Scientist: What surface does this nanobody cover on its target, the ATP synthase epsilon chain from Planctomycetota? Both chains are numbered sequentially, without an antibody scheme.

Target: MSDFTKPLKCVIISPAGKLLDCSAVGVTFIAHDGSVGVLSNHMPMLCELGLGIMEVELVSTAPKTTPKKFALIDGGFALIHSNMINIIANDAVPGWDLKKEKIDILIESGKKKIKGVPETSEIYTHQTKKNALLEKLVAIAG

Starting nanobody: DVQLVESGGGLVQPGGSLRLSCAASESISSISALAWYRQGPGEQRELVAVIVTGRGTIYADSVKGRFTISRDNAKNMVYLLMSNLRPEDTAVYYCNRIEDEPWGQGTQVTVSS

Predicted structure:
């Protein structure tokens, strides 16, 4: 075992509370300008989060198993330092412990928010993308 | 390590206001994110507000529109302005970096008629 590396501590916090506090092999998230991957001992970084599905690769005791958790993140900040990544999200939907009824409610709520909004507006395009990602989250987490 | 000392708590009636202060032992100008947390009786500590240098603020749903976090780098201070206080805001309030140890003593806020 020559690859002993201190696991990355991953914390996700949203206005609704702390959603995740775990040890991870790696984390991938969507920054405002693209996808970012973070492994152990990553350089300190602060970046703005975009809209996207974040992937957390958990530490596993099985050699060929890499358990993963997924969450939809809609804005906020990622703070990386001291072998820790803190996701401070404006909004986040965890893919674990997911109830499909709650996702359907979120999608329907989003459709109501854009009712009568021009399809070319940023509000409309953002919400449409978010609804599609919510459906994807159910598919990949389910 | 930076020490953060909370003050400004007290007893206030519902609908009232308080400003909490957090004094840092060292310069905070290089600290990217500072936060207020609170812990009510028998509850887990929860995030209340975050201020990210040069970027913005994030608030818990329970306090949005009523609380304002700010920082003064010249004075090495972080503030939490609380307005329209409710009994459920009763808690010990802590100032810290995000999810960091150790925690200070906090400052007690009690909202009661």
């Amino acid at each position: 075992m020559s690859d002993f590396t201190k696991p990355l501590k991953c914390v996700i916090i949203s206005p609704a509370g702390k959603l995740l506090d775990c040890s991870a092999v790696g984390v991938t998230f969507i920054a405002h300008d693209g996808s970012v991957g973070v492994l152990s001992n990553h350089m300190p970084m602060l970046c703005e989060l975009g809209l996207g599905i974040m992937e957390v690769e958990l530490v596993s005791t099985a050699p060929k198993t890499t358990p993963k958790k997924f969450a939809l993140i809609d804005g906020g900040f990622a703070l990386i330092h001291s072998n820790m990544i803190n996701i401070i999200a404006n909004d986040a939907v965890p893919g674990w412990d997911l109830k499909k009824e709650k996702i359907d409610i979120l999608i329907e709520s989003g459709k109501k928010k854009i009712k009568g909004v021009p399809e070319t507006s940023e509000i409309y395009t953002h919400q449409t993308k978010k609804n599609a990602l919510l459906e994807k989250l159910v598919a990949i987490a389910g | 390590d930076v020490q953060l000392v909370e003050s400004g708590g007290g007893l206030v009636q519902p609908g009232g206001s308080l400003r909490l202060s957090c004094a840092a032992s060292e310069s905070i100008s290089s600290i990217s994110a500072l936060a207020w947390y609170r812990q009510g009786p028998g509850e887990q500590r929860e995030l209340v507000a975050v201020i990210v240098t040069g970027r913005g603020t994030i608030y818990a749903d329970s306090v949005k529109g009523r609380f304002t976090i700010s920082r003064d780098n010249a004075k090495n201070m972080v503030y939490l302005l609380m307005s329209n206080l409710r009994p459920e805001d009763t808690a010990v309030y802590y100032c810290n970096r995000i999810e960091d140890e150790p925690w200070g003593q906090g400052t007690q806020v009690t909202v009661s008629s």

Colleague: It covers a face made mostly of strands, with hydrophobic side chains such as V11, I13, L46, F77 and I88, a charged K18, and P15 in a loop. All structures and binding effects here are computed predictions rather than experimental observations.

Scientist: What happens to the binder with I58L in CDR2 and E99F in CDR3?

Colleague: Predicted affinity is much lower. In the parent, meaning the best design so far, I58 rests against target F77 and I88, while E99 touches target V11 and I13 and forms a salt bridge with K18. Phenylalanine cannot keep that bridge, but the mutant has no reliable placement, and neither mutation can be blamed alone.

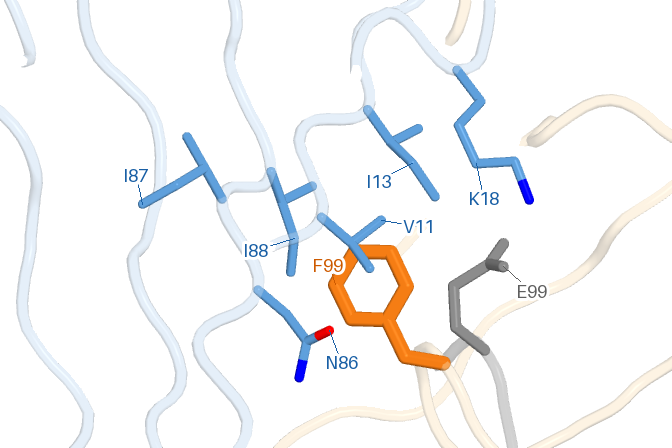
E99F near target V11, I13 and K18, with the old side chain gray, the new one orange and target residues blue. Here and below, any dashes link polar atoms that lie close in one sampled model; a bond that most other predictions lack is treated as absent in the text.

Scientist: And V50P and I58F in CDR2, with I98L in CDR3?

Colleague: Predicted binding is greatly reduced. The parent's V50 grazes target I88, which I58 also contacts, and I98 lies against target N86. Proline might distort the backbone, or the ring might crowd the interface, but no dependable complex emerges to show it.

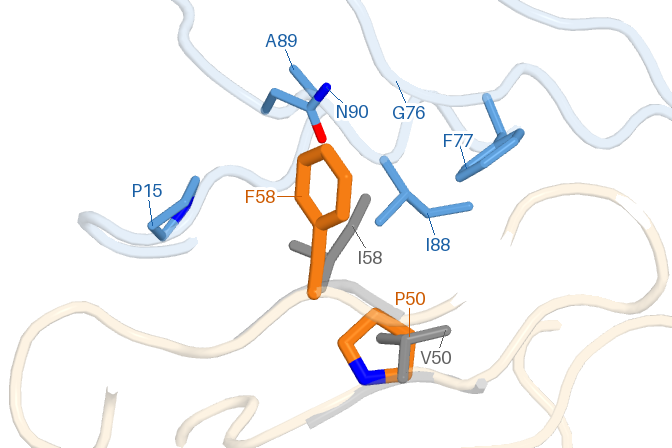
I58F and V50P with target P15, F77 and I88.

Scientist: How about A33W in CDR1 together with I58W?

Colleague: Predicted affinity is far lower. Binder A33 only brushes target L79, and the new contacts are uncertain. Two tryptophans may need more room than this face offers.

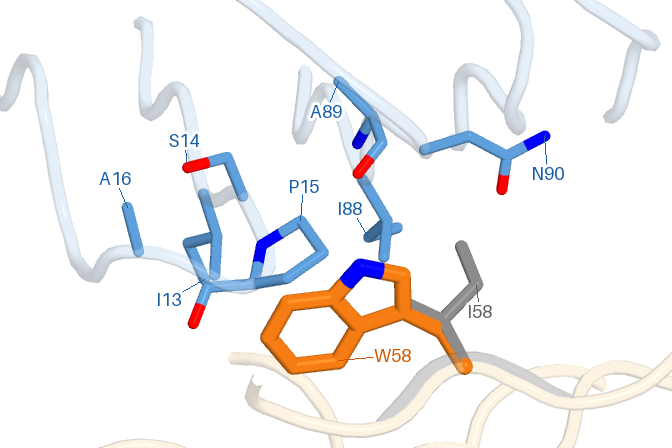
I58W with target I13, P15 and I88.

Scientist: What of S32M and A33F in CDR1, plus Y59F in CDR2?

Colleague: They sharply reduce predicted binding. The original contacts are all light: S32 with target L46 and L79, A33 with L79, and Y59 with P15. Added bulk in CDR1 could be responsible, though the mutant cannot be placed well enough to tell.

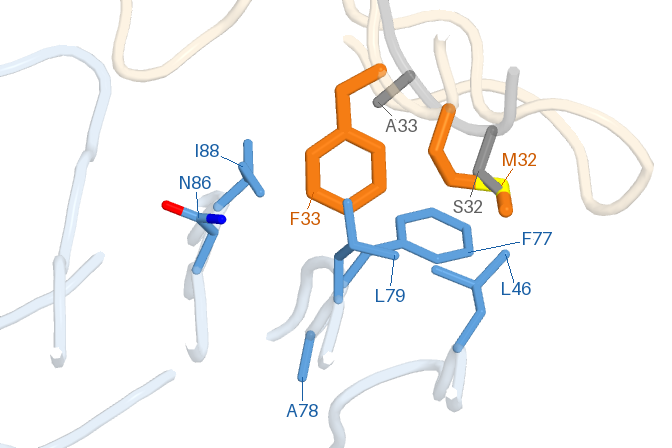
A33F and S32M with target L46, F77 and L79.

Scientist: Suppose R55L in CDR2 is paired with E99K.

Colleague: Predicted affinity is much lower, with no clear binding arrangement. The parent's R55 leans on target F77, and leucine shortens its reach. Lysine at 99 replaces the partner of target K18 with a like charge, which plausibly repels it.

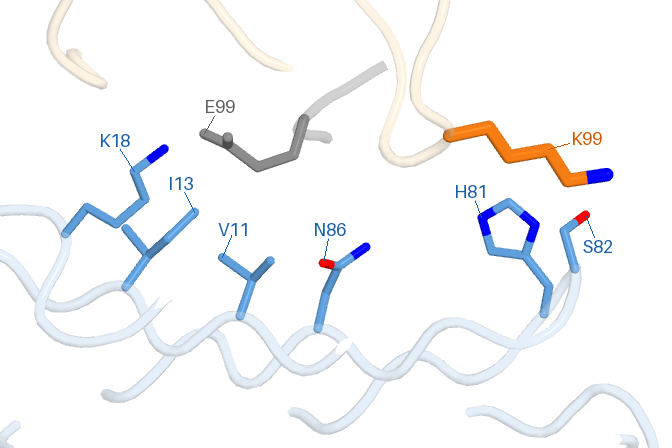
E99K with target V11, I13 and K18.

Scientist: What does I58L do alone?

Colleague: Predicted binding is improved, and this mutant becomes the parent. Leucine keeps the contact with target I88 and exchanges F77 for P15. It is the same size as isoleucine but branches farther from the backbone, which seems to suit this hydrophobic spot. That also points to E99F as the trouble in the earlier pair.

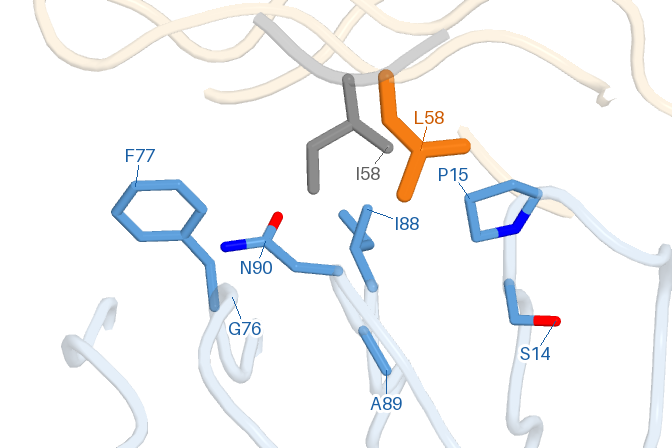
I58L with target P15, F77 and I88.

Scientist: And the same swap in CDR1, I31L?

Colleague: Predicted binding is essentially unchanged, so the parent stays. Neither side chain makes a lasting contact with the target, which probably explains the indifference.

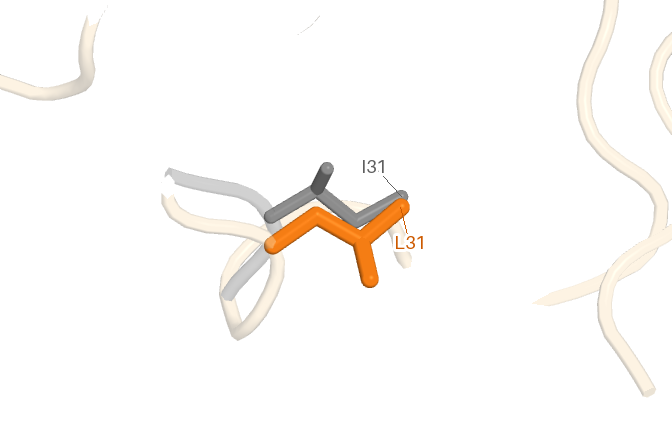
I31L, with no target residue near enough to draw.

Scientist: What about E99K by itself?

Colleague: Predicted affinity is far lower. Binder E99 touches target V11 and pairs with K18, but also sits near the negative D21. Lysine might seem a good partner for D21, yet the mutant finds no convincing fit. Repulsion from K18 may outweigh any such attraction.

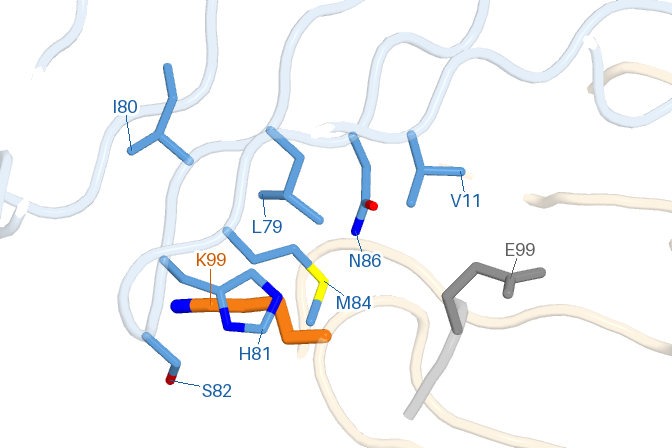
E99K with target V11, M84 and N86.

Scientist: How does I28L in CDR1 fare with E99P?

Colleague: Predicted binding is reduced. Position 28 has no stable target contact either way. Proline gives up target V11 and the K18 bridge for M84. Elsewhere, binder L47 gains target S14, and R55 meets target L46 and hydrogen bonds to its backbone. However, binder D61 loses its packing and backbone hydrogen bond with target P15, and the losses apparently exceed the gains.

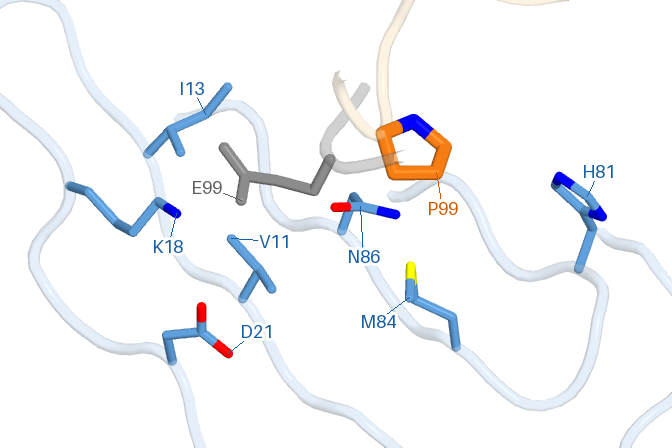
E99P with target V11, K18 and M84.

Scientist: What follows from L58A?

Colleague: Much lower predicted affinity, and no trustworthy complex. Alanine is probably too short to reach target P15 and I88 as leucine does, suggesting that this packing anchors the binder.

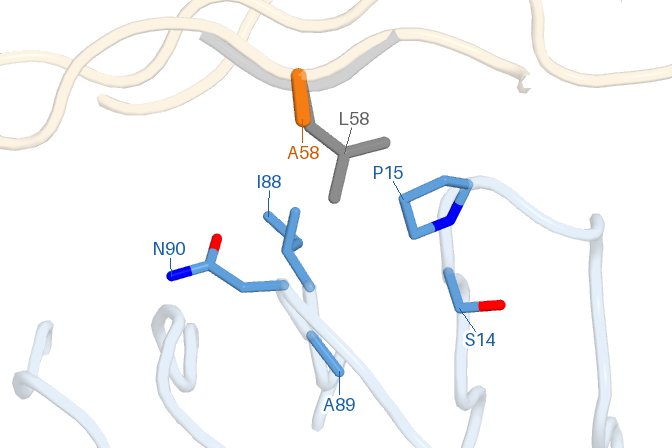
L58A with target P15 and I88.

Scientist: And I31L and E99P combined with T57I in CDR2?

Colleague: Predicted binding is strongly reduced. Of the original residues, only E99 steadily engages the target, at V11 and K18. Losing its bridge may contribute, but the new contacts are unresolved and the cause stays open.

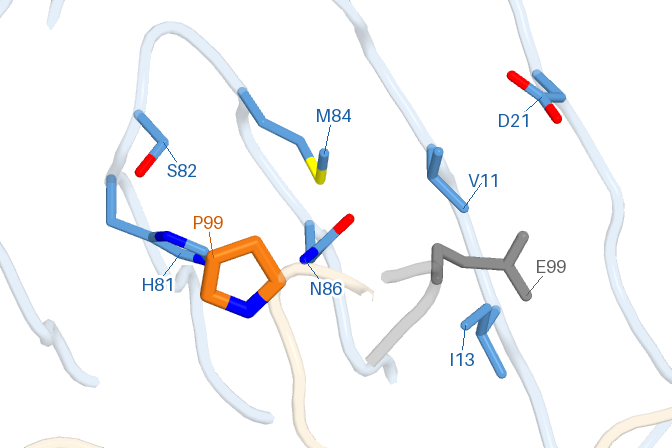
E99P with target V11, I13 and M84.

Scientist: What about V52I, G56A and T57I, all in CDR2?

Colleague: Predicted affinity is higher, and all three pass into the new parent. I52 keeps valine's contacts with target L46 and F77 while adding a carbon. I57 settles against target F77 and I88, where threonine had no steady hold. Position 56 remains without a firm contact, and binder R55 leaves F77. Fuller hydrophobic coverage is a likely reason, though no single mutation can take the credit.

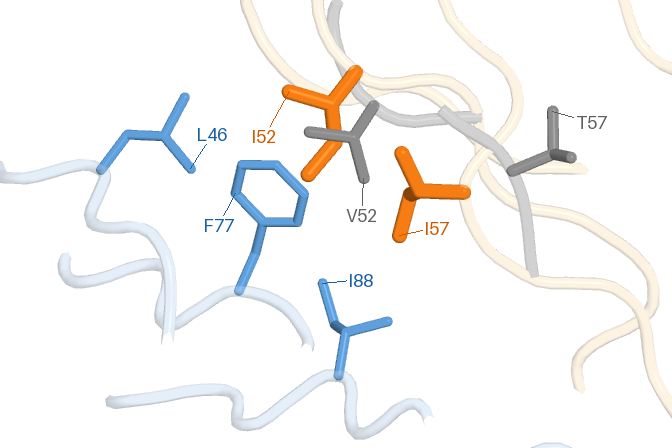
V52I and T57I with target L46, F77 and I88.

Scientist: How do I52L and L58V do with E101S in CDR3?

Colleague: Predicted affinity is far lower. The parent's I52 covers target L46 and F77, L58 covers S14, P15 and I88, and E101 has no persistent partner. Changing the branching at two packed positions may spoil their fit, but the mutant's placement is too uncertain to say.

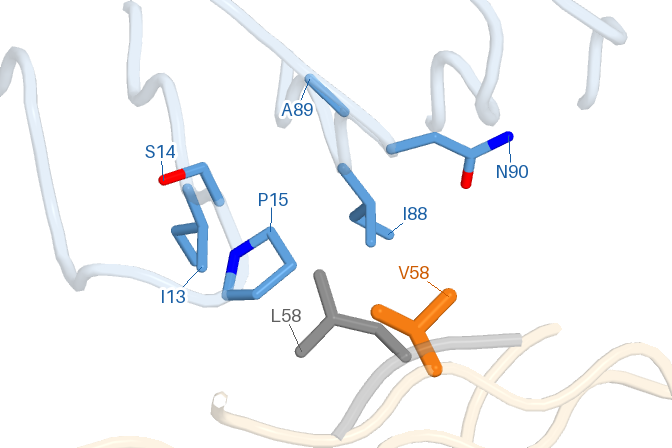
L58V with target S14, P15 and I88.

Scientist: And G54P in CDR2 with E99P?

Colleague: Predicted binding is improved, so both are carried forward. Position 54 makes no steady contact before or after. P99 keeps target V11, trades I13 and the K18 bridge for M84, and removes a negative charge near D21. The whole binder shifts: framework L47 moves from target I13 to S14 and P15, A56 gains target F77, and I57 releases F77 and I88.

The prolines may stiffen the loops in a favorable shape. Since E99P also appears in two poorer mutants, its value seems to depend on the surrounding sequence.

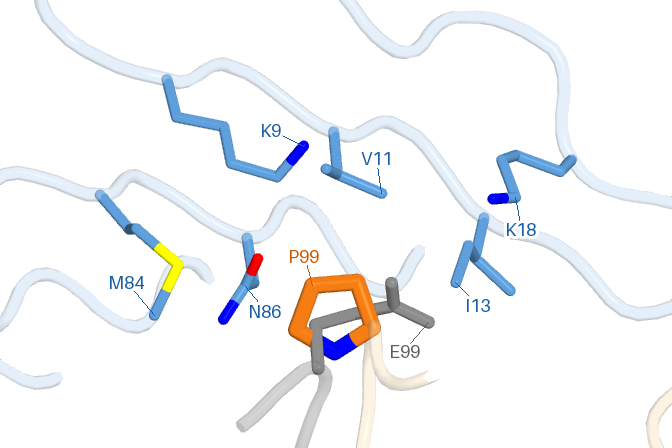
E99P with target V11, I13, K18 and M84.

Scientist: What does T53R in CDR2 do?

Colleague: It greatly reduces predicted binding. Threonine just skims target L46, and the arginine mutant has no well-defined position. A long, charged side chain may be hard to accommodate beside that hydrophobic patch.

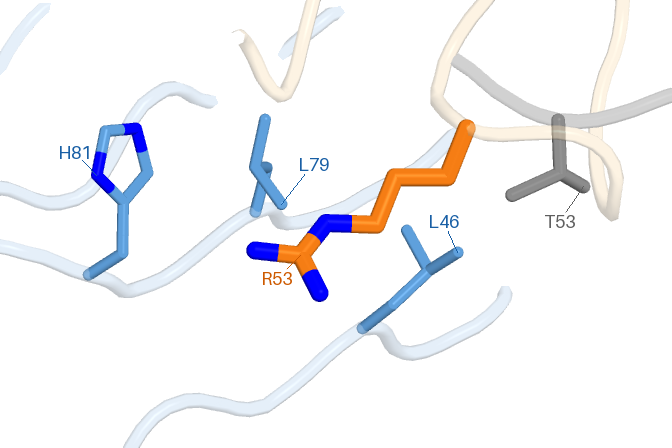
T53R with target L46, L79 and H81.

Scientist: And P99W with E101G?

Colleague: Predicted affinity is much lower, without a credible complex. In this parent, P99 sits against target V11 and M84, and E101 now supplies the salt bridge to K18. Tryptophan may crowd the first site while glycine removes the bridge, but their effects cannot be separated.

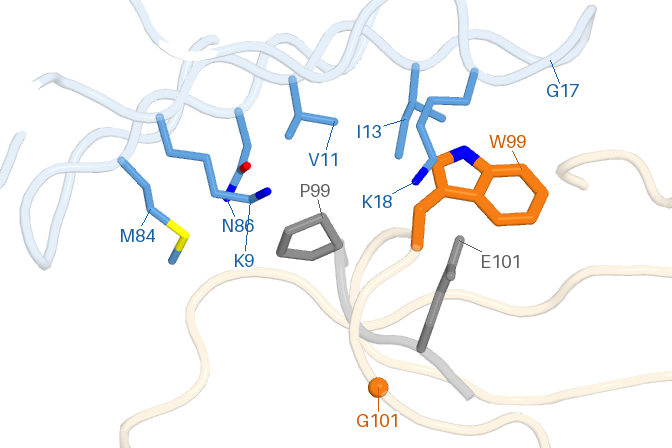
P99W and E101G with target V11, K18 and M84.

Scientist: Which design comes out best overall?

Colleague: The one carrying V52I, G54P, G56A, T57I, I58L and E99P. Its predicted affinity is far higher than the starting nanobody's, and its interface is confidently modelled.

Final nanobody: DVQLVESGGGLVQPGGSLRLSCAASESISSISALAWYRQGPGEQRELVAVIITPRAILYADSVKGRFTISRDNAKNMVYLLMSNLRPEDTAVYYCNRIPDEPWGQGTQVTVSS

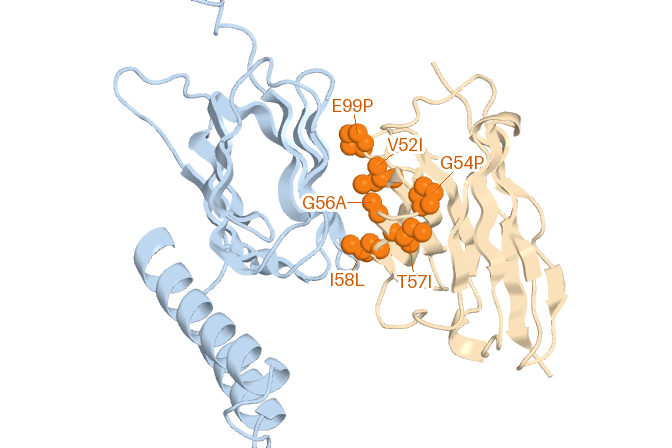
The whole final complex, with the target pale blue, the binder pale orange and side chains that differ from the start as orange spheres.

Scientist: So what does this target want from a binder?

Colleague: The predictions favor medium-sized aliphatic side chains across its hydrophobic face. In CDR2, I52 covers target L46, F77 and L79, V50 meets I88, and the small A56 meets F77. Leucine at 58, the best-supported single choice, lies on target I88, A89 and N90. Framework L47 and A60 flank target P15, and binder I31 touches target H81.

In CDR3, they favor I98 against target I13, N86 and I88, and an acidic partner for target K18, supplied first by E99 and finally by E101. A compact proline at 99 suits target V11 and M84, but is favored only alongside the remodelled CDR2.

They argue against shrinking 58 to alanine, or placing lysine at 99 or arginine at 53. Large aromatics at 33, 58 and 99 also look unfavorable, although that evidence comes from combined mutations.